# Substitutions in a nanobody against a HEPN domain protein

The target was a HEPN domain-containing protein from candidate-phyla bacteria: MDYKEVVMYWKKTAEHDFDTMLGLKKLKRYSDCLFFGHIVLEKILKALVVKITKKQSPRIHDLVRLHDLAKLNLSEEYILFLKEVNNFNIATRYPDFKLQFYQVCTRDFTEGYYKRIVALYEMLCQKLK

The starting nanobody was: DVQLVESGGGLVQAGGSLRLSCAASGFDSDGDIAYWGRQAPGKGREWVSGIFSSGVPLAYASSVKGRFTISRDNAKNTLYLQMNNLKPEDTALYYCARVIAEDDIAAYWGQGTQVTVSS

Computed backbone of the complex, before any changes:
Amino acid sequence: MDYKEVVMYWKKTAEHDFDTMLGLKKLKRYSDCLFFGHIVLEKILKALVVKITKKQSPRIHDLVRLHDLAKLNLSEEYILFLKEVNNFNIATRYPDFKLQFYQVCTRDFTEGYYKRIVALYEMLCQKLK
Amino acid sequence: DVQLVESGGGLVQAGGSLRLSCAASGFDSDGDIAYWGRQAPGKGREWVSGIFSSGVPLAYASSVKGRFTISRDNAKNTLYLQMNNLKPEDTALYYCARVIAEDDIAAYWGQGTQVTVSS
Repeated sequence: MDYKEVVMYWKKTAEHDFDTMLGLKKLKRYSDCLFFGHIVLEKILKALVVKITKKQSPRIHDLVRLHDLAKLNLSEEYILFLKEVNNFNIATRYPDFKLQFYQVCTRDFTEGYYKRIVALYEMLCQKLK
Repeated sequence: DVQLVESGGGLVQAGGSLRLSCAASGFDSDGDIAYWGRQAPGKGREWVSGIFSSGVPLAYASSVKGRFTISRDNAKNTLYLQMNNLKPEDTALYYCARVIAEDDIAAYWGQGTQVTVSS
């Protein structure tokens, strides 16, 4: 598969999952919404990795490592935010956290992260162009 | 090698307080979720509380809510549990864990520190 086709694959699947994230927030499925927020950022970062390396992205979920592989050099504020979003992947996938994560994901908690995820996703989409 | 070492346990009278620490070595506290669990004699392991890398707590177990406070100091790579108004039923081996996303989910555990609450 040509690397441009792989970039488009990650971009299109990120767009699909972005729509899912919006739907989950609208349905007040807050923990699922933040889990998909991680997935959306992971996929757009993978598109950027493929664009810069012209190779398939590694099979990882760590947003900070993907950011580094894409050579984005975002500010420390963004790096710290990516670390926080990584926690949503861990919290959903590791069984000991899942029910506790449901409880912490109130409307206010989720809204704050949701807005920042949307803003970062849109900025990363612009960098892909 | 990752090592998690709990400390601060001991014997305390009911109504008393203890502060547990969990120091990590060989581990960067860079994007992990940490938590305290406990195991009372003859019982299975019980969730106590967890904390995001940001320092925001996850939910507390109902049995400790309002009495225990989880915190972390990322600069010292150390997790804490402040335990107030201790009860005999809080008697257990308290252990810490740190969970990260590497290629997949990786979890690391301490050996635990004993807390004994006398009535």

Residues are numbered sequentially along each chain, without an antibody numbering scheme. Every structure and binding effect described here was computed rather than measured.

The site was mostly helical. Target residues Ile90, Ala91, Tyr94 and Phe97 formed a hydrophobic patch, covered by the nanobody's Ile33, Val99 and their neighbors. Beside it, target Asn87 hydrogen-bonded to CDR1 and CDR2, while Asp62, Lys83, Glu84 and Gln103 belonged to a polar rim.

## Alanine in place of Val99, tyrosine in place of Ile105

This design was predicted to weaken binding greatly relative to the starting nanobody, the initial baseline. Both CDR3 residues had rested against target Ile90 and Tyr94, with Val99 also reaching Phe97. No reliable binding arrangement emerged, so disturbed packing on the patch was only a plausible explanation.

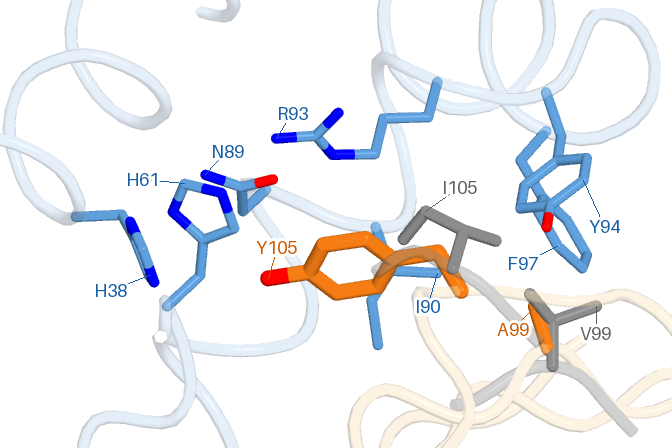
Alanine for Val99 and tyrosine for Ile105 near target Ile90, Tyr94 and Phe97, with old side chains gray, new ones orange and target residues blue. The close-ups each come from a single predicted structure, whose polar contacts are dashed; the text goes by what most predictions agree on, which may be fewer bonds.

## Phenylalanine in place of Tyr35, glutamine in place of Leu58

The pair ranked far worse, and the nanobody could not be placed with confidence. Binder Tyr35 had hydrogen-bonded to target Asp96, and both original residues had touched target Phe97. Losing the hydroxyl or bringing an amide beside that aromatic ring could each have been costly.

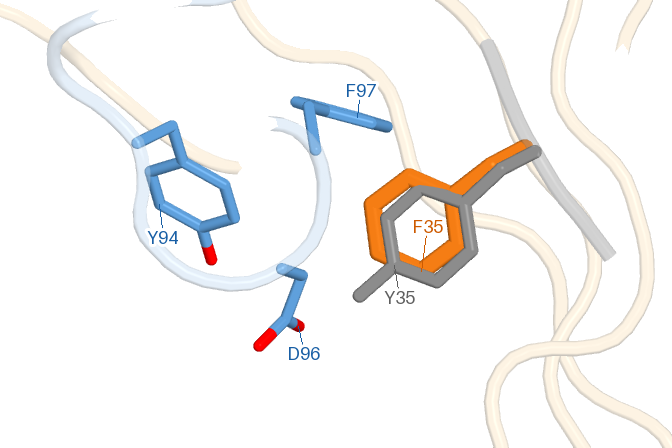
Phenylalanine for Tyr35 beside target Tyr94, Asp96 and Phe97.

## Glutamate in place of Asp32, arginine in place of Ser53, threonine in place of Ala59

These substitutions were expected to reduce affinity. Binder Ser53 had made two hydrogen bonds to target Asn87; arginine made neither and brought its positive charge close to target Lys83. The bond from binder Gly31 to Asn87 also disappeared. Glu32 remained marginal to the interface, and a new hydrogen bond from Thr59 to target Gln103 apparently did not compensate.

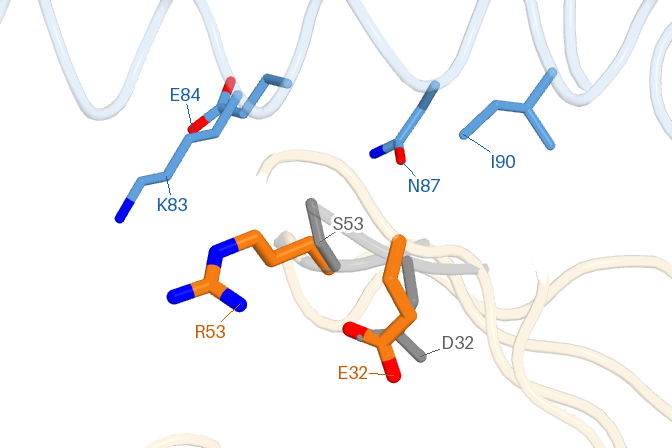
Arginine for Ser53 and glutamate for Asp32 near target Lys83, Asn87 and Ile90.

## Tryptophan in place of Asp30, tyrosine in place of Ser54

The result was a predicted loss. Trp30 gave up a salt bridge to target Lys83 for contacts with His61, Asp62, Asn86 and Ile90, including a backbone hydrogen bond to Asn86. Tyr54 kept target Glu84 and added Asn87. However, binder Gly31 lost its bond to Asn87 and framework Trp47 left target Phe97, suggesting that the large rings were accommodated at the expense of existing interactions.

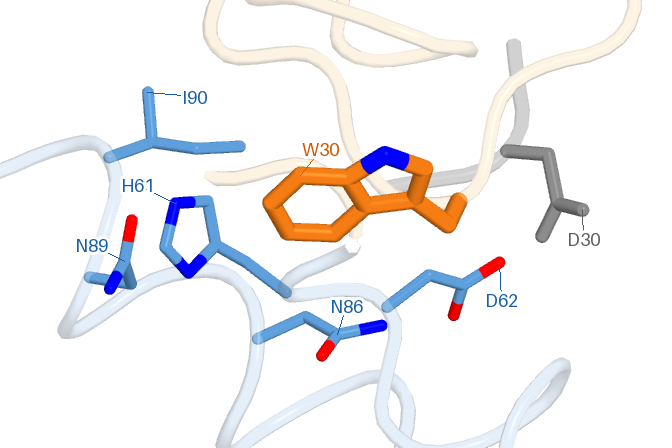
Tryptophan for Asp30 near target His61, Asp62 and Asn86, with the old binder overlaid on the new pose.

## Serine in place of Gly31 and Ala34, methionine in place of Phe52

This design was predicted to strengthen binding and became the baseline. Ser31 hydrogen-bonded to target Asn86 and the backbone of Lys83, while binder Asp32 took over the backbone bond to Asn87. Met52 kept the phenylalanine's contacts with target Asn87, Phe101 and Phe109, though not Val104, and Ser34 made no lasting contact. The richer CDR1 network was a likely contributor, but no substitution was tested alone.

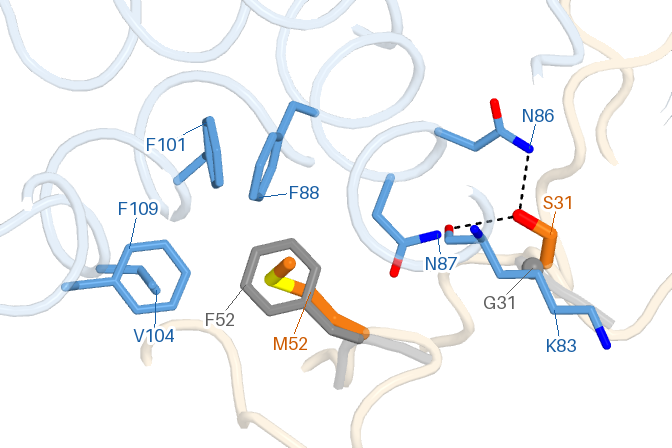
Methionine for Phe52 and serine for Gly31 among target Lys83, Asn86, Asn87 and Phe109.

## Aspartate in place of Ser31, phenylalanine in place of Val99

A large predicted loss followed, with no dependable model of the complex. Aspartate lacks the hydroxyl with which serine could donate a hydrogen bond to the target's Lys83 backbone. Phenylalanine may also have been too bulky for the space between target Ile90, Tyr94 and Phe97.

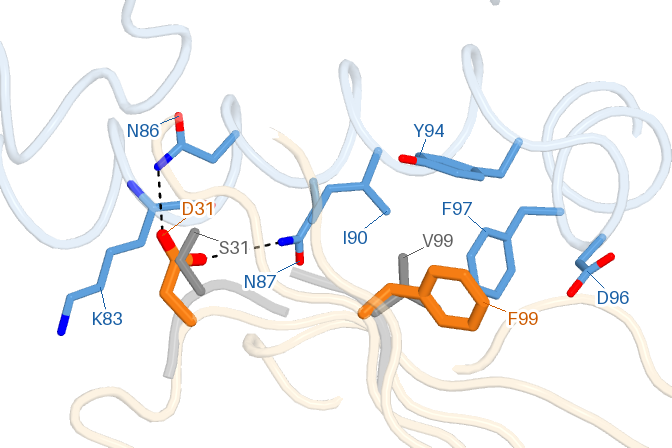
Aspartate for Ser31 and phenylalanine for Val99 near target Lys83, Asn86, Tyr94 and Phe97.

## Asparagine in place of Asp30, glutamate in place of Asp104

Together these were expected to enhance affinity, and both were carried forward. Asn30 traded the salt bridge with target Lys83 for a hydrogen bond to Asp62, lying against Val64 and Lys83 as well. A neutral amide presumably approached that carboxylate more easily than another acid could. Glu104 only grazed target Arg93, with which Asp104 had paired, so the design ranked better despite losing both salt bridges.

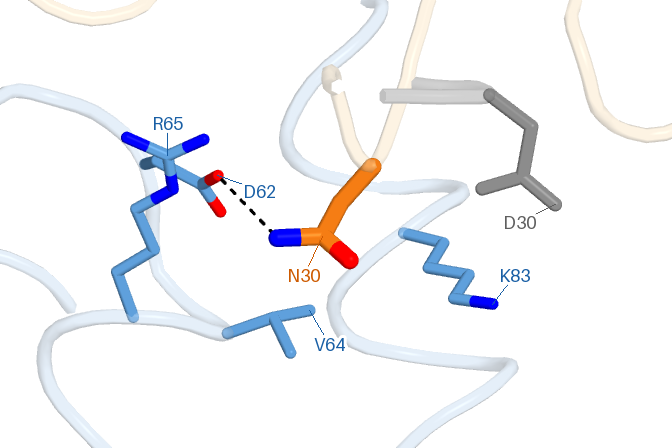
Asparagine for Asp30 near target Asp62, Val64 and Lys83, with the old binder overlaid on the new pose.

## Alanine in place of Val99, glutamine in place of Ala101

This combination ranked worse than the baseline. Ala99 still touched target Phe97 but no longer reached Ile90 or Tyr94. Gln101 kept contact with Ile90 and added target His61 and a hydrogen bond to Asn89. Those additions may have been insufficient to offset thinner packing at the center.

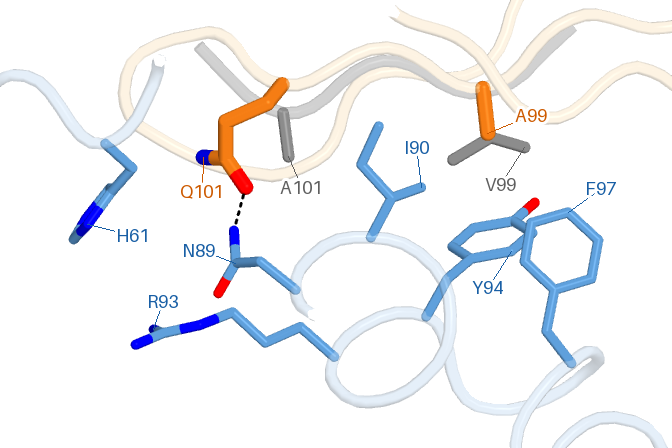
Glutamine for Ala101 and alanine for Val99 near target His61, Asn89, Ile90 and Phe97.

## Threonine in place of Ile33 and Val99

The two threonines were predicted to diminish binding sharply, leaving the nanobody's position uncertain. Binder Ile33 had lain against target Asn87, Ile90, Ala91 and Phe97, sharing the patch with Val99. Threonine retains their branching but adds a hydroxyl, probably unwelcome on this largely nonpolar surface.

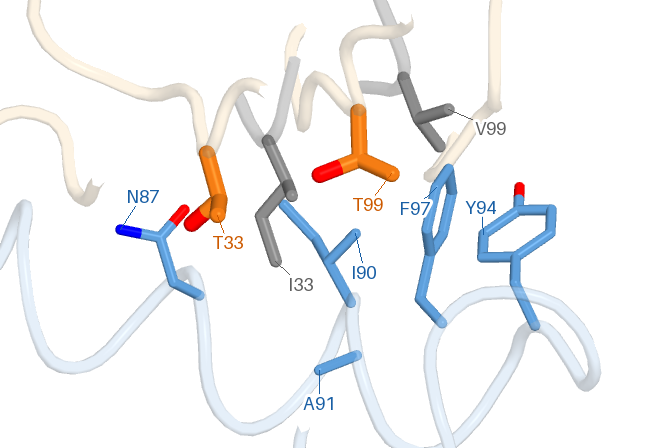
Threonine for Ile33 and Val99 near target Ile90, Ala91, Tyr94 and Phe97.

## Glutamine in place of Asn30, isoleucine in place of Asp32, tyrosine in place of Ile33

This CDR1 design ranked far worse and yielded no trustworthy complex. The replaced residues had supplied hydrogen bonds to target Asp62 and Asn87, along with central packing. Tyrosine may have crowded the patch, but the three effects could not be separated.

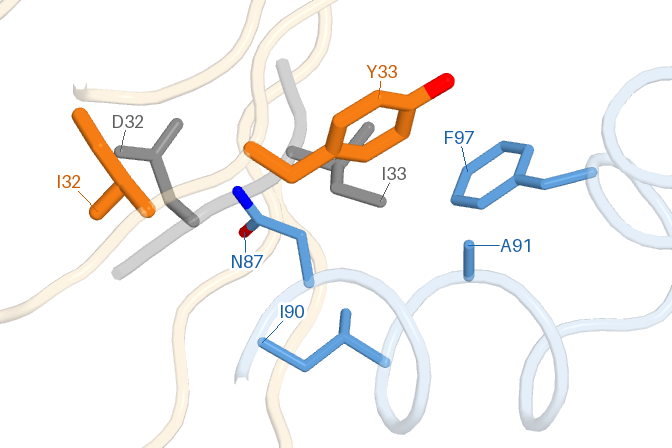
Tyrosine for Ile33 and isoleucine for Asp32 near target Asn87, Ile90, Ala91 and Phe97.

## Leucine in place of Ser31 and Val99, threonine in place of Ile33

Affinity was expected to fall steeply, and again the binding geometry was unresolved. Leu31 had no hydroxyl to offer target Lys83 or Asn86, while the other substitutions altered polarity and shape over Ile90 and Phe97. Any of these could have contributed.

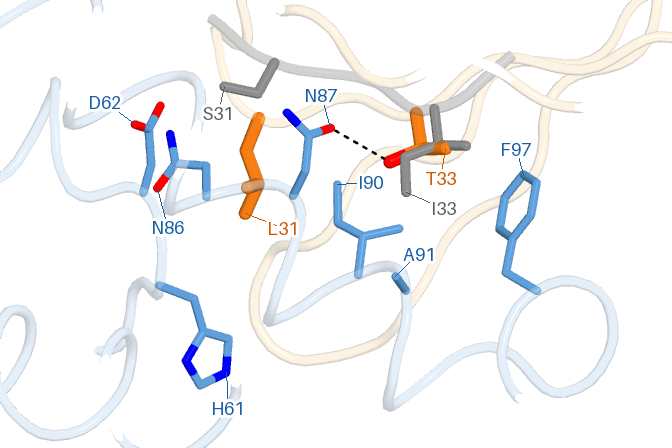
Threonine for Ile33 and leucine for Ser31 near target Asn86, Asn87, Ile90 and Phe97.

## Valine in place of Ile100, tyrosine in place of Ile105

Here the predicted loss was large. Binder position 100 only brushed target Ile90 with either side chain. Tyr105 kept target Arg93 and gained His61, Ile90 and a hydrogen bond to Asn89, but left Tyr94. That departure may have mattered, although the contacts did not explain the size of the loss.

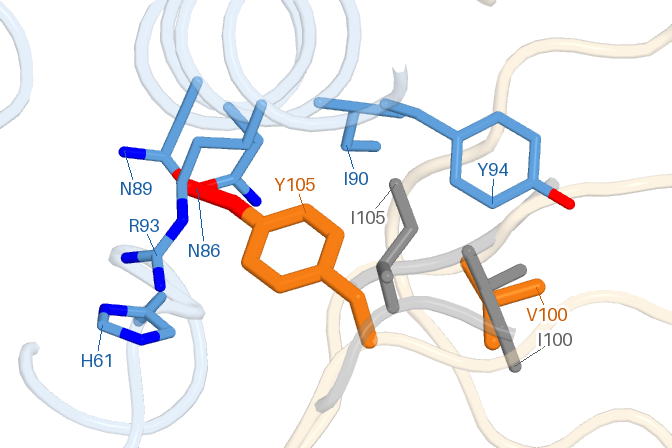
Tyrosine for Ile105 and valine for Ile100 near target Asn89, Ile90, Arg93 and Tyr94.

## Leucine in place of Ser54, asparagine in place of Ala59

These CDR2 substitutions were predicted to boost binding and joined the baseline. Leu54 maintained contact with target Glu84 and extended to Leu80, a suitable hydrophobic partner. Asn59 exchanged alanine's packing against target Gln100 and Gln103 for a hydrogen bond to Gln103. Either or both could have accounted for the gain.

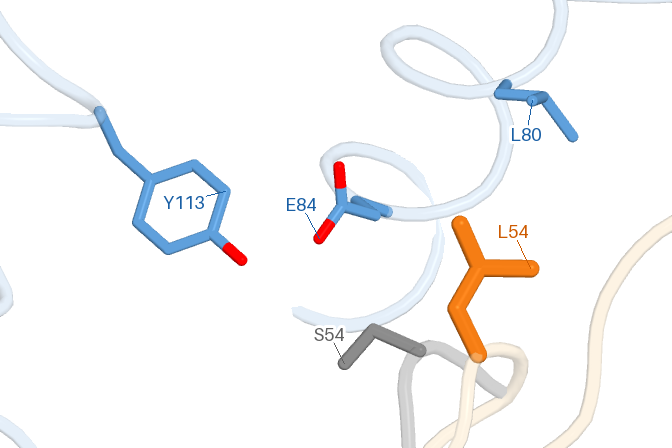
Leucine for Ser54 beside target Leu80, Glu84 and Tyr113.

## Isoleucine in place of Asp32, asparagine in place of Leu54

Against the new baseline, this design ranked far worse. Asn54 hydrogen-bonded to target Tyr113 but lost Leu80. Ile32 lacked the backbone bond to target Asn87, and neighboring binder Ser31 lost both its hydrogen bonds, suggesting that CDR1 had shifted.

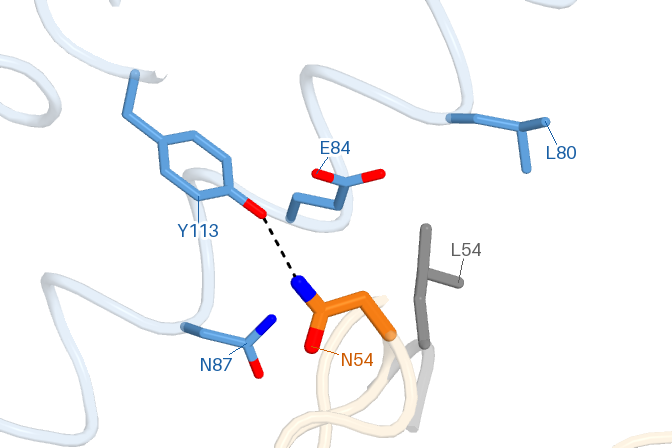
Asparagine for Leu54 near target Leu80, Glu84 and Tyr113.

## Leucine in place of Asn30, tyrosine in place of Asp32

This pair was predicted to weaken binding greatly. Leu30 touched target Lys83 instead of bonding to Asp62. Tyr32 lost the backbone bond to target Asn87, and binder Ser31 lost its bond to the Lys83 backbone. Although Asp32 had bonded through its main chain, its side chain may have helped maintain the loop's shape.

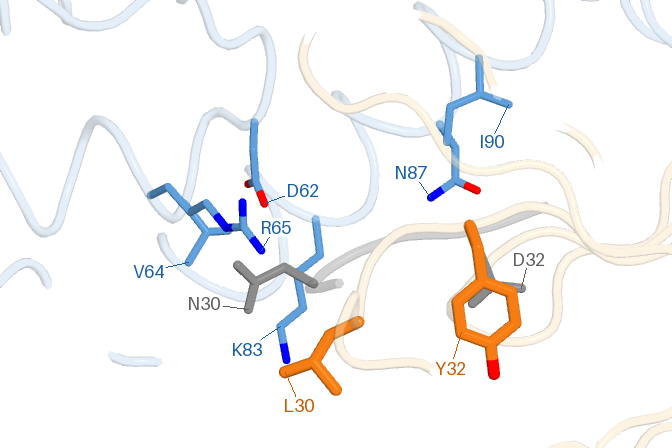
Leucine for Asn30 and tyrosine for Asp32 near target Asp62, Lys83 and Asn87.

## The final design and what the target favors

The best design combined Asn30, Ser31, Ser34, Met52, Leu54, Asn59 and Glu104. It ranked far better than the start and had a confidently modelled interface.

Its sequence was: DVQLVESGGGLVQAGGSLRLSCAASGFDSNSDISYWGRQAPGKGREWVSGIMSLGVPLNYASSVKGRFTISRDNAKNTLYLQMNNLKPEDTALYYCARVIAEDEIAAYWGQGTQVTVSS

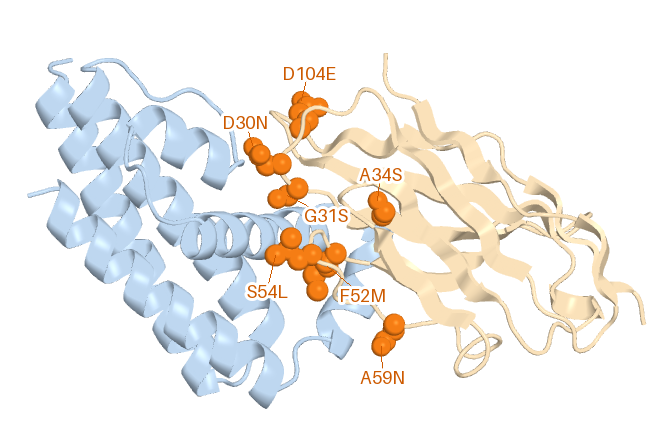
The final complex, with the target pale blue, the binder pale orange and side chains differing from the start as orange spheres.

The predictions favored medium-sized aliphatic side chains, binder Ile33, Val99 and Ile105, over the target's Ile90, Ala91, Tyr94 and Phe97 patch, with binder Tyr35, Trp47 and Leu58 around Phe97. Every design that changed one of those three aliphatic residues ranked worse, though always with accompanying substitutions.

Beside the patch, they favored compact polar residues: binder Asn30 bonding to target Asp62, Ser31 to Lys83 and Asn86, and Ser53 and the Asp32 backbone to Asn87. At the edges, the preferred combination was a hydrophobic Leu54 against target Leu80 and an amide at binder position 59 facing Gln103.

They argued against polar groups or large rings at the central aliphatic positions, bulky hydrophobic residues at binder positions 30 to 32, and positive charge near target Lys83. New contacts generally brought no predicted gain when central packing or the hydrogen bonds around Asn87 were lost along the way.